Mutating a nanobody against a Deinococcus DUF1349 protein

The target was a DUF1349 domain-containing protein from Deinococcus.

Target sequence: MSQSWSAFEWHAEPQSWAAHTDGTLDVVTAKGGDFWRVTQYGFTHDDGHAFLRDAPDEFTASVRVSGEYAELYDQAGLMLRANERHWCKVGVEYVGRQQWSAVVTHDKSDWSVQPAEAHAEVTFRMIRRDDALILHARATDRERWTLLRVAPFPPDLGARVGILAGSPGRAGFRVHFHDFQLAGPDRRPLHELGEP

Starting nanobody, numbered sequentially along its chain: EVQLVESGGGVVQPGGSLRLSCAASGFTGEILDMYWYRQAAGIERELIASIFIAGSTRYVDSVKGRFTISRDNSENTMYLQMNSLRAEDTGLYYCTAEAFSGGGYYDDLETYWGQGTLVTVSS

Folding the sequences together gives this model.
């Protein structure tokens, strides 16, 4: 069952947005904004758009996302944020083509990417359980999940979960989110999580 | 069996106060966000107050400054303190709670409703 957007609040409100009764969220980004901390570049950005609700300590979250990706580092996906020093984003990131990107931050950002074909929509999943985040992606027309990352996350650190959108180099990036789901943590062994 | 039971409703004069309680029982997992709704006769239910997992609160403008939502997680009980009551506050007051449904490998987030408690503000 899709999660209502009524419990969510903006971190860095976008240029415009609309939450619909069918569970769709439409976003148009403001110029600039990103999430990054220190690594390689020395700078910190904590001004990307994120629409977040309080999360339990353990959960499975997923969202189906589409975007009009066109400029370098246009991005959209899932966000988990405890504070400015501890967060995770996972989503599509545009670098002349789409890629699936995960950034896990504990004081400094740790970035991983996988090549991806361009898809109209991609579903991302985040499982928070034990001492870890387990991140997956699935193109809408596929049955199996692709494992993107297993990363540490402090088990008792209170955090908020939701979506992010950002366009560091422009305004007017249009993103559509569908079917955001929040459920209990999927407890299957790691090697079985790819199964539908 | 999961239950939410409201209490504390009644008849009160304008300007008066009431404290509503919502007792939760039968939940096998953690109760997440909790809410108060109200429904006046002939009108759709209105969300009026929210209390989130981390303890932050949100109110609609018509009750802001007059109503206070709180919860006691050790007792699985939520409260609504209603002060400076007005005739337009009359209605059925429902508590709701989010919790994961039990019974499986994969639990969905569900919203549970109480039966409501009547508040009447009249002179």
């Amino acid at each position: 069952m899709s999660q209502s957007w009524s419990a969510f609040e903006w971190h860095a409100e976008p240029q415009s947005w609309a939450a619909h009764t069918d569970g769709t969220l439409d976003v148009v980004t403001a110029k600039g904004g990103d999430f990054w901390r220190v690594t390689q570049y020395g700078f910190t950005h904590d001004d990307g758009h994120a629409f977040l609700r309080d999360a339990p300590d353990e959960f499975t979250a997923s969202v189906r996302v589409s975007g009009e990706y066109a400029e370098l580092y246009d991005q959209a996906g899932l966000m988990l944020r405890a504070n400015e020093r501890h967060w995770c984003k996972v989503g599509v990131e545009y670098v002349g083509r789409q890629q699936w990107s995960a950034v896990v931050t504990h004081d400094k950002s740790d970035w991983s990417v996988q090549p991806a074909e361009a898809h109209a929509e991609v579903t991302f999943r985040m499982i928070r359980r034990d001492d870890a985040l387990i991140l997956h992606a699935r193109a809408t027309d596929r049955e199996r999940w692709t494992l993107l990352r297993v990363a540490p996350f402090p088990p008792d650190l209170g955090a908020r979960v939701g979506i992010l959108a950002g366009s560091p180099g422009r305004a007017g990036f249009r993103v559509h989110f569908h079917d955001f789901q929040l459920a209990g943590p999927d407890r299957r062994p790691l090697h079985e999580l790819g199964e539908p | 069996e999961v239950q939410l039971v409201e209490s504390g409703g009644g008849v009160v004069q304008p300007g008066g106060s009431l404290r509503l309680s919502c007792a939760a029982s039968g939940f096998t997992g953690e109760i997440l966000d909790m809410y108060w709704y109200r429904q006046a006769a002939g009108i759709e239910r209105e969300l009026i107050a929210s209390i989130f997992i981390a303890g932050s609160t949100r109110y609609v403008d018509s009750v802001k400054g007059r109503f206070t939502i709180s919860r006691d997680n050790s007792e699985n009980t939520m409260y609504l303190q209603m002060n400076s009551l007005r005739a337009e506050d009359t209605g059925l007051y429902y508590c709701t709670a989010e919790a994961f449904s039990g019974g499986g490998y994969y639990d969905d987030l569900e919203t549970y409703w109480g039966q409501g408690t009547l508040v009447t503000v009249s002179s």

All structures and effects on binding were predicted from computer models, not measured.

1. The first mutant combined I to K at position 53 (CDR2) with F to Y at position 100 (CDR3). I53 lay against target D54, A55 and P56, with a backbone hydrogen bond to D54, while F100 covered target P56, A183 and G184. The pair was predicted to diminish binding sharply, and the starting design remained the incumbent. No reliable pose emerged. Added polarity may have spoiled packing at either site, but neither mutation could be singled out.

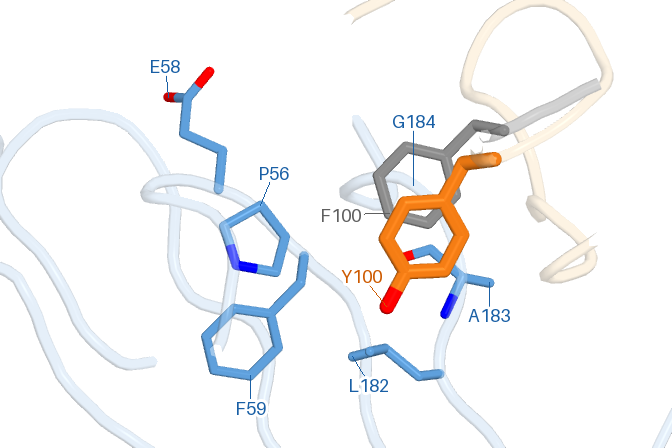
F to Y at position 100, overlaid on the earlier pose, with the old side chain gray, the new one orange and target residues, including P56, A183 and G184, blue. In every panel, a dashed line is a polar contact in that particular model; only those that persist from model to model count as bonds in the text.

2. D to Y at position 33 (CDR1) replaced a salt-bridge partner of target R53. This was predicted to diminish binding greatly and was dropped. The mutant could not be placed with confidence, plausibly because a bulky, neutral ring cannot replace a carboxylate beside arginine.

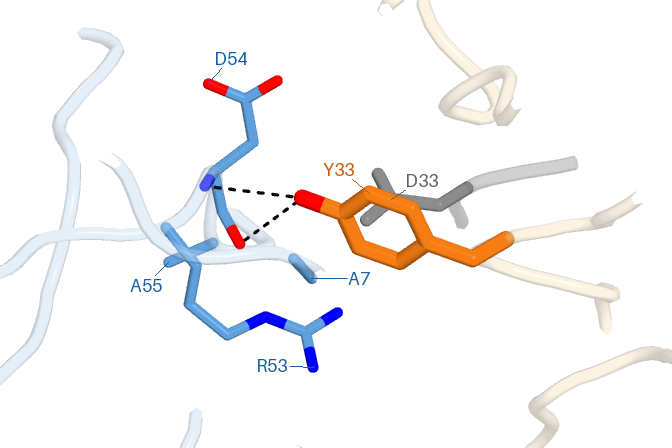
D to Y at position 33, with target A7, R53, D54 and A55.

3. E to Q at position 98 came with Y to Q at position 105, both in CDR3. E98 formed another salt bridge with target R53, and Y105 rested on target R187 and R188. Together they were predicted to diminish binding severely, so the incumbent stood. The pose was uncertain; losing the charge, the aromatic surface or both could have been responsible.

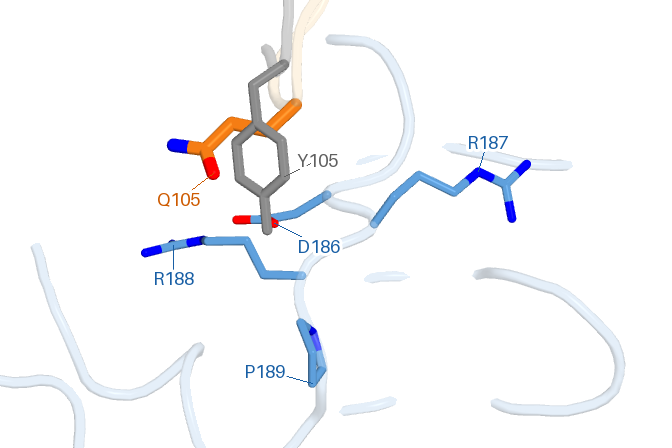
Y to Q at position 105, with target D186 through P189.

4. D to S at position 107 altered a CDR3 residue that shared a backbone-to-backbone hydrogen bond with target G184. Predicted to boost binding greatly, it gave a new incumbent. S107 kept the same bond, so the contacts did not explain the gain. Shedding a charge near target D186 may have helped.

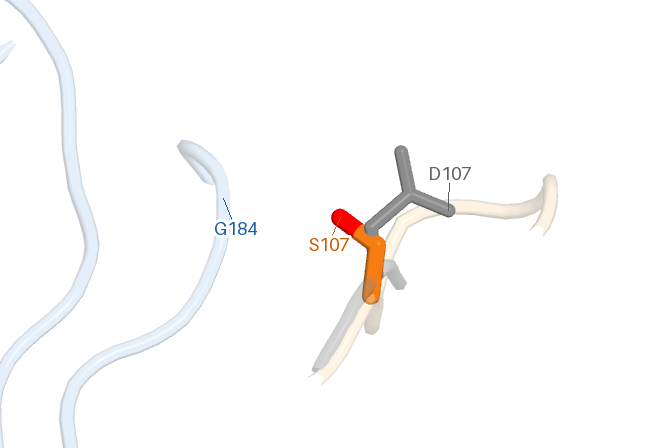
D to S at position 107, beside target G184.

5. F to Y at position 52 (CDR2) added a hydroxyl to a ring that sat against target A7. The mutation was predicted to diminish binding sharply and was discarded. No dependable pose was found; perhaps this nonpolar contact offered the hydroxyl neither room nor a partner.

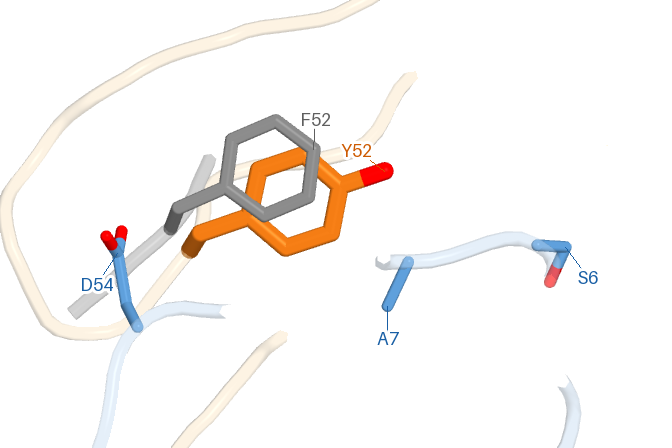
F to Y at position 52, with target S6, A7 and D54.

6. This mutant paired D to Q at position 33 with F to Y at position 100. D33 formed its salt bridge with target R53, and F100 touched target P56, L182, A183 and G184. The combination was predicted to diminish binding greatly and was not kept. Q33 only grazed target R53 and D54, while Y100 retained just A183 and G184. Binder I53 lost its packing, although binder Y35 and F52 gained contacts. Either the missing salt bridge or the reduced packing could have explained the decline.

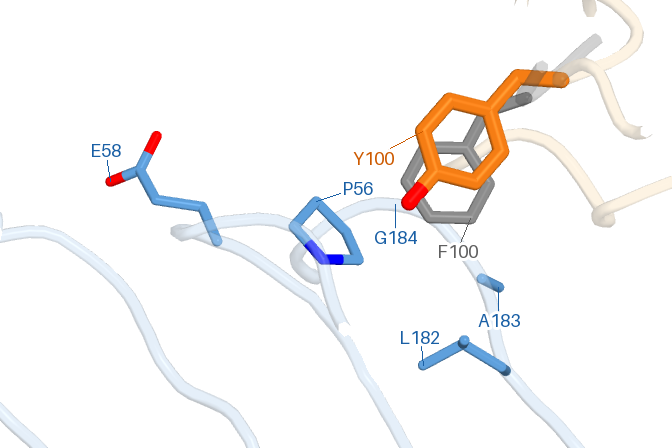
F to Y at position 100, with target P56, E58 and L182 through G184.

7. F to L at position 100 changed only the ring spanning target P56 and L182 through G184. It was predicted to diminish binding steeply, leaving the incumbent in place. There was no trustworthy pose. Leucine is also hydrophobic, so the ring's breadth and flatness probably mattered.

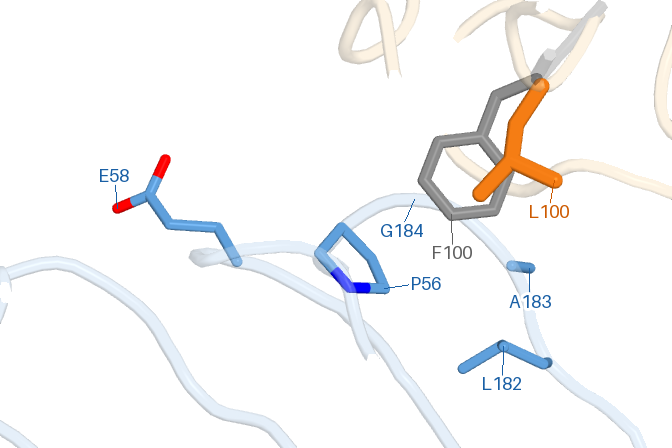
F to L at position 100, with target P56, E58 and L182 through G184.

8. D to P at position 108 (CDR3) replaced a residue that only brushed target M1. This was predicted to boost binding, and the mutant became the incumbent. P108 itself scarcely reached target L182 and A183, but new hydrogen bonds joined binder Y106 to target Q181 and binder S107 to the backbone of target G184. Proline restricts the backbone and may have held its neighbours in a useful shape.

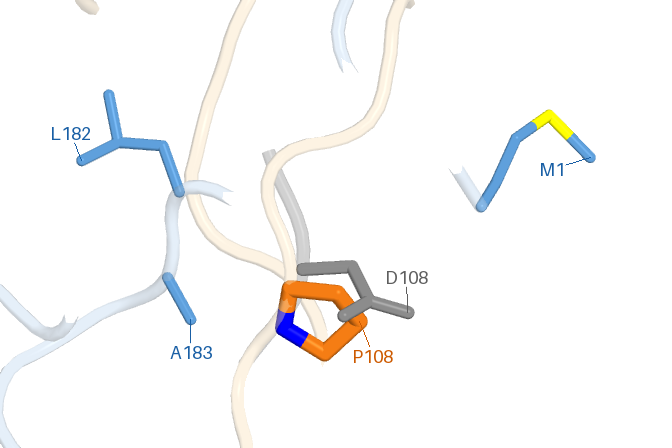
D to P at position 108, with target M1, L182 and A183.

9. E to Y at position 98 replaced a residue that hydrogen-bonded to target Q3 and formed a salt bridge with target R53. Predicted to diminish binding greatly, it was rejected. Y98 hardly reached R53, and binder I53, F100 and Y105 each lost some packing. The acid probably helped anchor the wider interface.

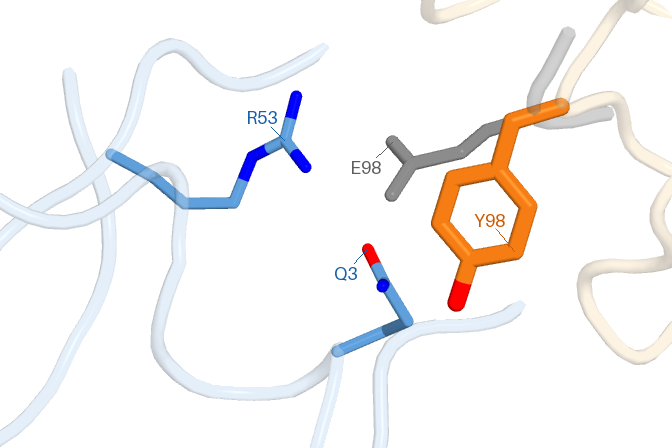
E to Y at position 98, with target Q3 and R53.

10. S to G at position 107 trimmed a residue that bonded to the backbone of target G184 through both its own backbone and its hydroxyl. The change was predicted to diminish binding, so serine stayed. G107 kept only the backbone bond, and binder Y106 lost its bond to target Q181. The missing hydroxyl and glycine's flexibility may both have loosened the loop.

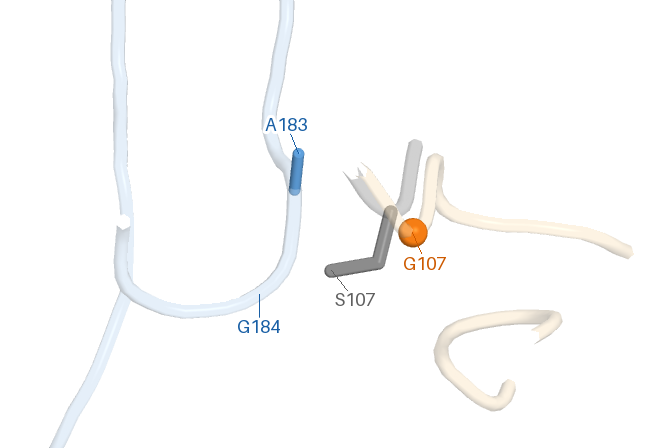
S to G at position 107, with target A183 and G184.

11. A to K at position 54 (CDR2) accompanied L to I at position 109 (CDR3). Binder A54 made a backbone hydrogen bond to target D54, while L109 met target L182 through packing and a backbone-to-backbone bond. The pair was predicted to diminish binding and was set aside. Those contacts all survived, and K54 added packing against target D54 and a salt bridge with target D57. The contacts therefore left the decline unexplained.

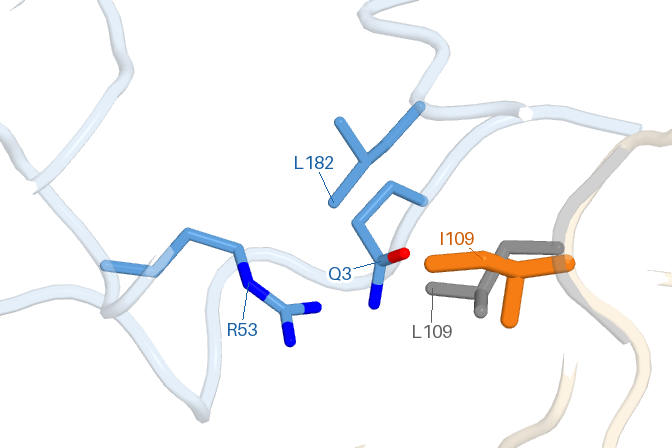
L to I at position 109, with target Q3, R53 and L182.

12. P to I at position 108 exchanged the proline that lightly touched target L182 and A183. This was predicted to diminish binding, and the incumbent held. I108 had no lasting contact, and the hydrogen bonds from binder Y106 to target Q181 and from binder L109 to target L182 disappeared. That pattern suggested proline had been shaping the loop.

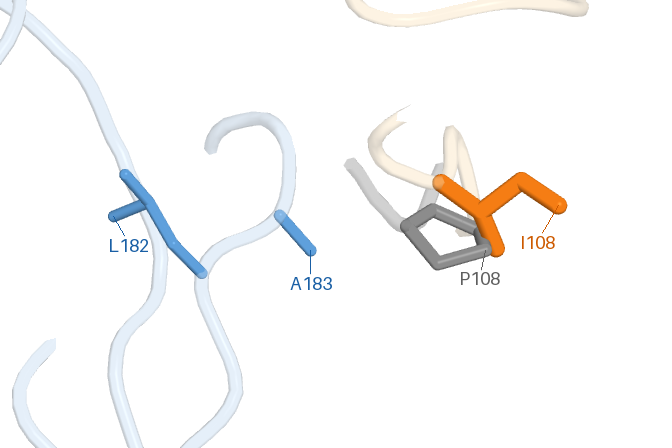
P to I at position 108, with target L182 and A183.

13. D to N at position 33 turned the acid paired with target R53 into a similarly sized amide. It was predicted to diminish binding sharply and was dropped. The pose shifted, with N33 hydrogen-bonding to the backbone of target A55. Binder Y35, S50 and F52 gained contacts with target D54, while F52 left target A7 and binder I53 lost packing. Since even this close substitute fared poorly, the negative charge seemed to be what counted.

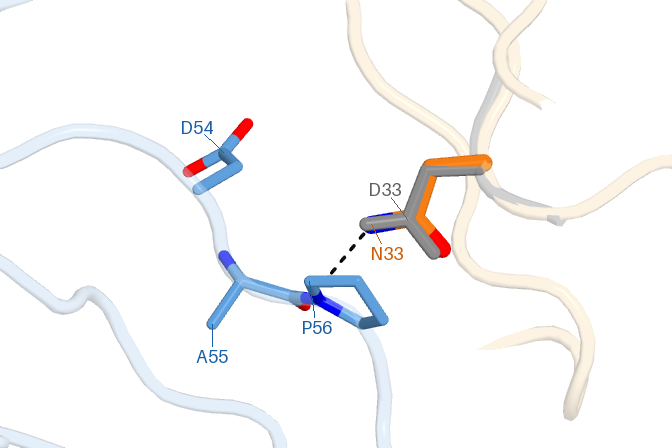
D to N at position 33, with the old binder overlaid on the new pose beside target D54, A55 and P56.

14. I to L at position 53 was combined with A to S at position 99 (CDR3). In the incumbent, I53 lay against target D54, A55 and P56, and A99 had no stable target contact. The pair was predicted to boost binding, and both mutations were carried forward. L53 kept the packing and recovered the starting design's backbone bond to target D54, while S99 made no lasting contact. Binder D33 also came near the like-charged target D54. Leucine may have seated CDR2 better, though an indirect effect of S99 could not be excluded.

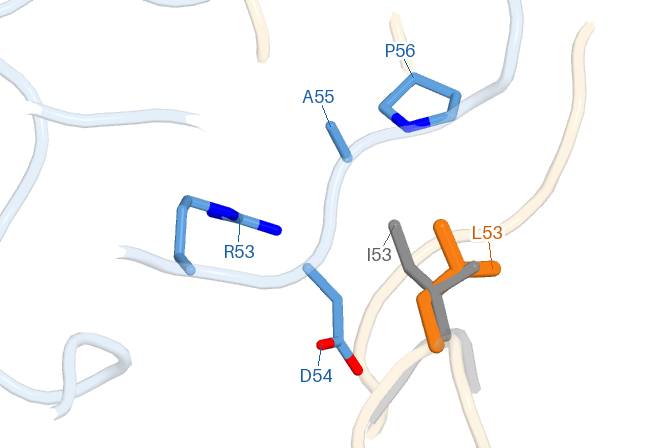
I to L at position 53, with target R53 through P56.

15. F to M at position 52 swapped the ring on target A7 for a flexible chain. Predicted to diminish binding greatly, it was not retained. M52 lay against target D54 instead, and binder L53 lost its backbone bond and some packing. Binder R58 gained a salt bridge with target D54 but approached the positive target R160. The rigid ring had probably helped keep CDR2 in place.

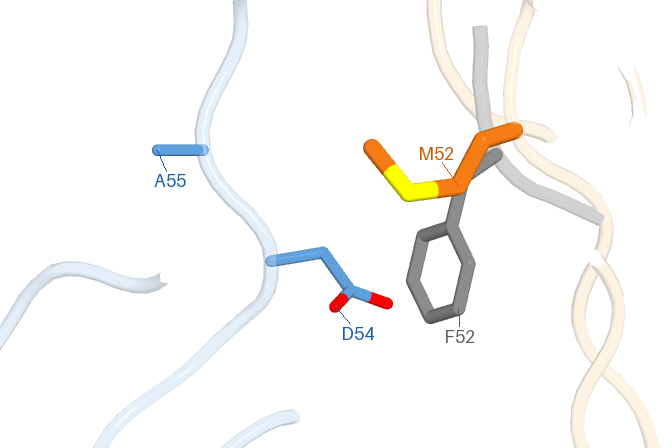
F to M at position 52, with the old binder overlaid on the new pose beside target D54 and A55.

16. P to V at position 108 again replaced the proline skimming target L182 and A183. The mutation was predicted to diminish binding severely, so proline remained. V108 made the same faint contacts, which did not explain the loss. Reduced backbone restraint was plausible, although it did not account for valine costing more than isoleucine.

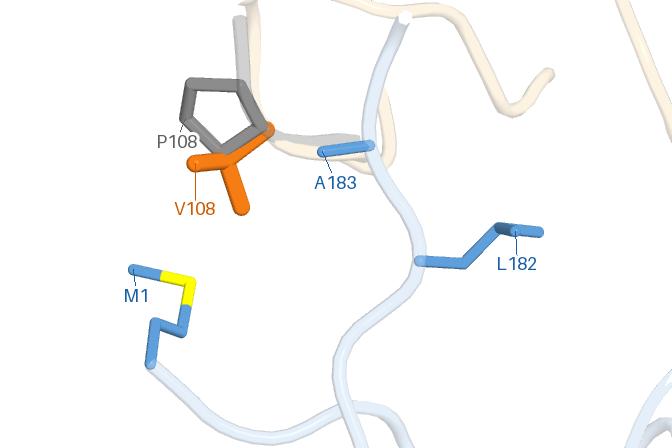
P to V at position 108, with target M1, L182 and A183.

The best design carried I to L at position 53, A to S at position 99, D to S at position 107 and D to P at position 108. Together these were predicted to boost binding greatly over the start, with a confidently modelled interface.

Final sequence: EVQLVESGGGVVQPGGSLRLSCAASGFTGEILDMYWYRQAAGIERELIASIFLAGSTRYVDSVKGRFTISRDNSENTMYLQMNSLRAEDTGLYYCTAESFSGGGYYSPLETYWGQGTLVTVSS

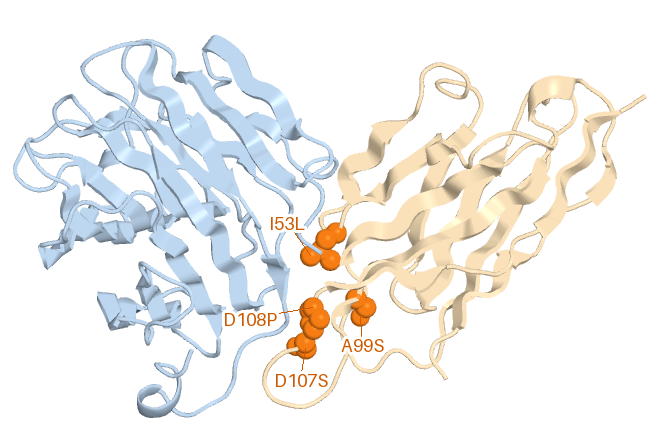
The final complex, with the target pale blue, the binder pale orange and the side chains that differ from the start as orange spheres.

Against this target, the predictions favored acids at binder positions 33 and 98, both paired with target R53. They favored phenylalanine at 52, against target A7, and at 100, across target P56 and L182 through G184. An aliphatic residue at 53 suited the target's D54 to P56 loop, with leucine tested only alongside S99. In CDR3, the preferred arrangement was a small hydroxyl side chain at 107 bonding to target G184, proline at 108 and leucine at 109 against target L182. Binder L32, A54, R58, Y105 and Y106 also made contacts but were never mutated alone.

The predictions argued against replacing either acid with a neutral residue, exchanging either phenylalanine even for a similar side chain, and using aspartate or glycine at 107 or aspartate, isoleucine or valine at 108. Both mutants that brought lysine into CDR2 also fared worse, although each carried a second mutation.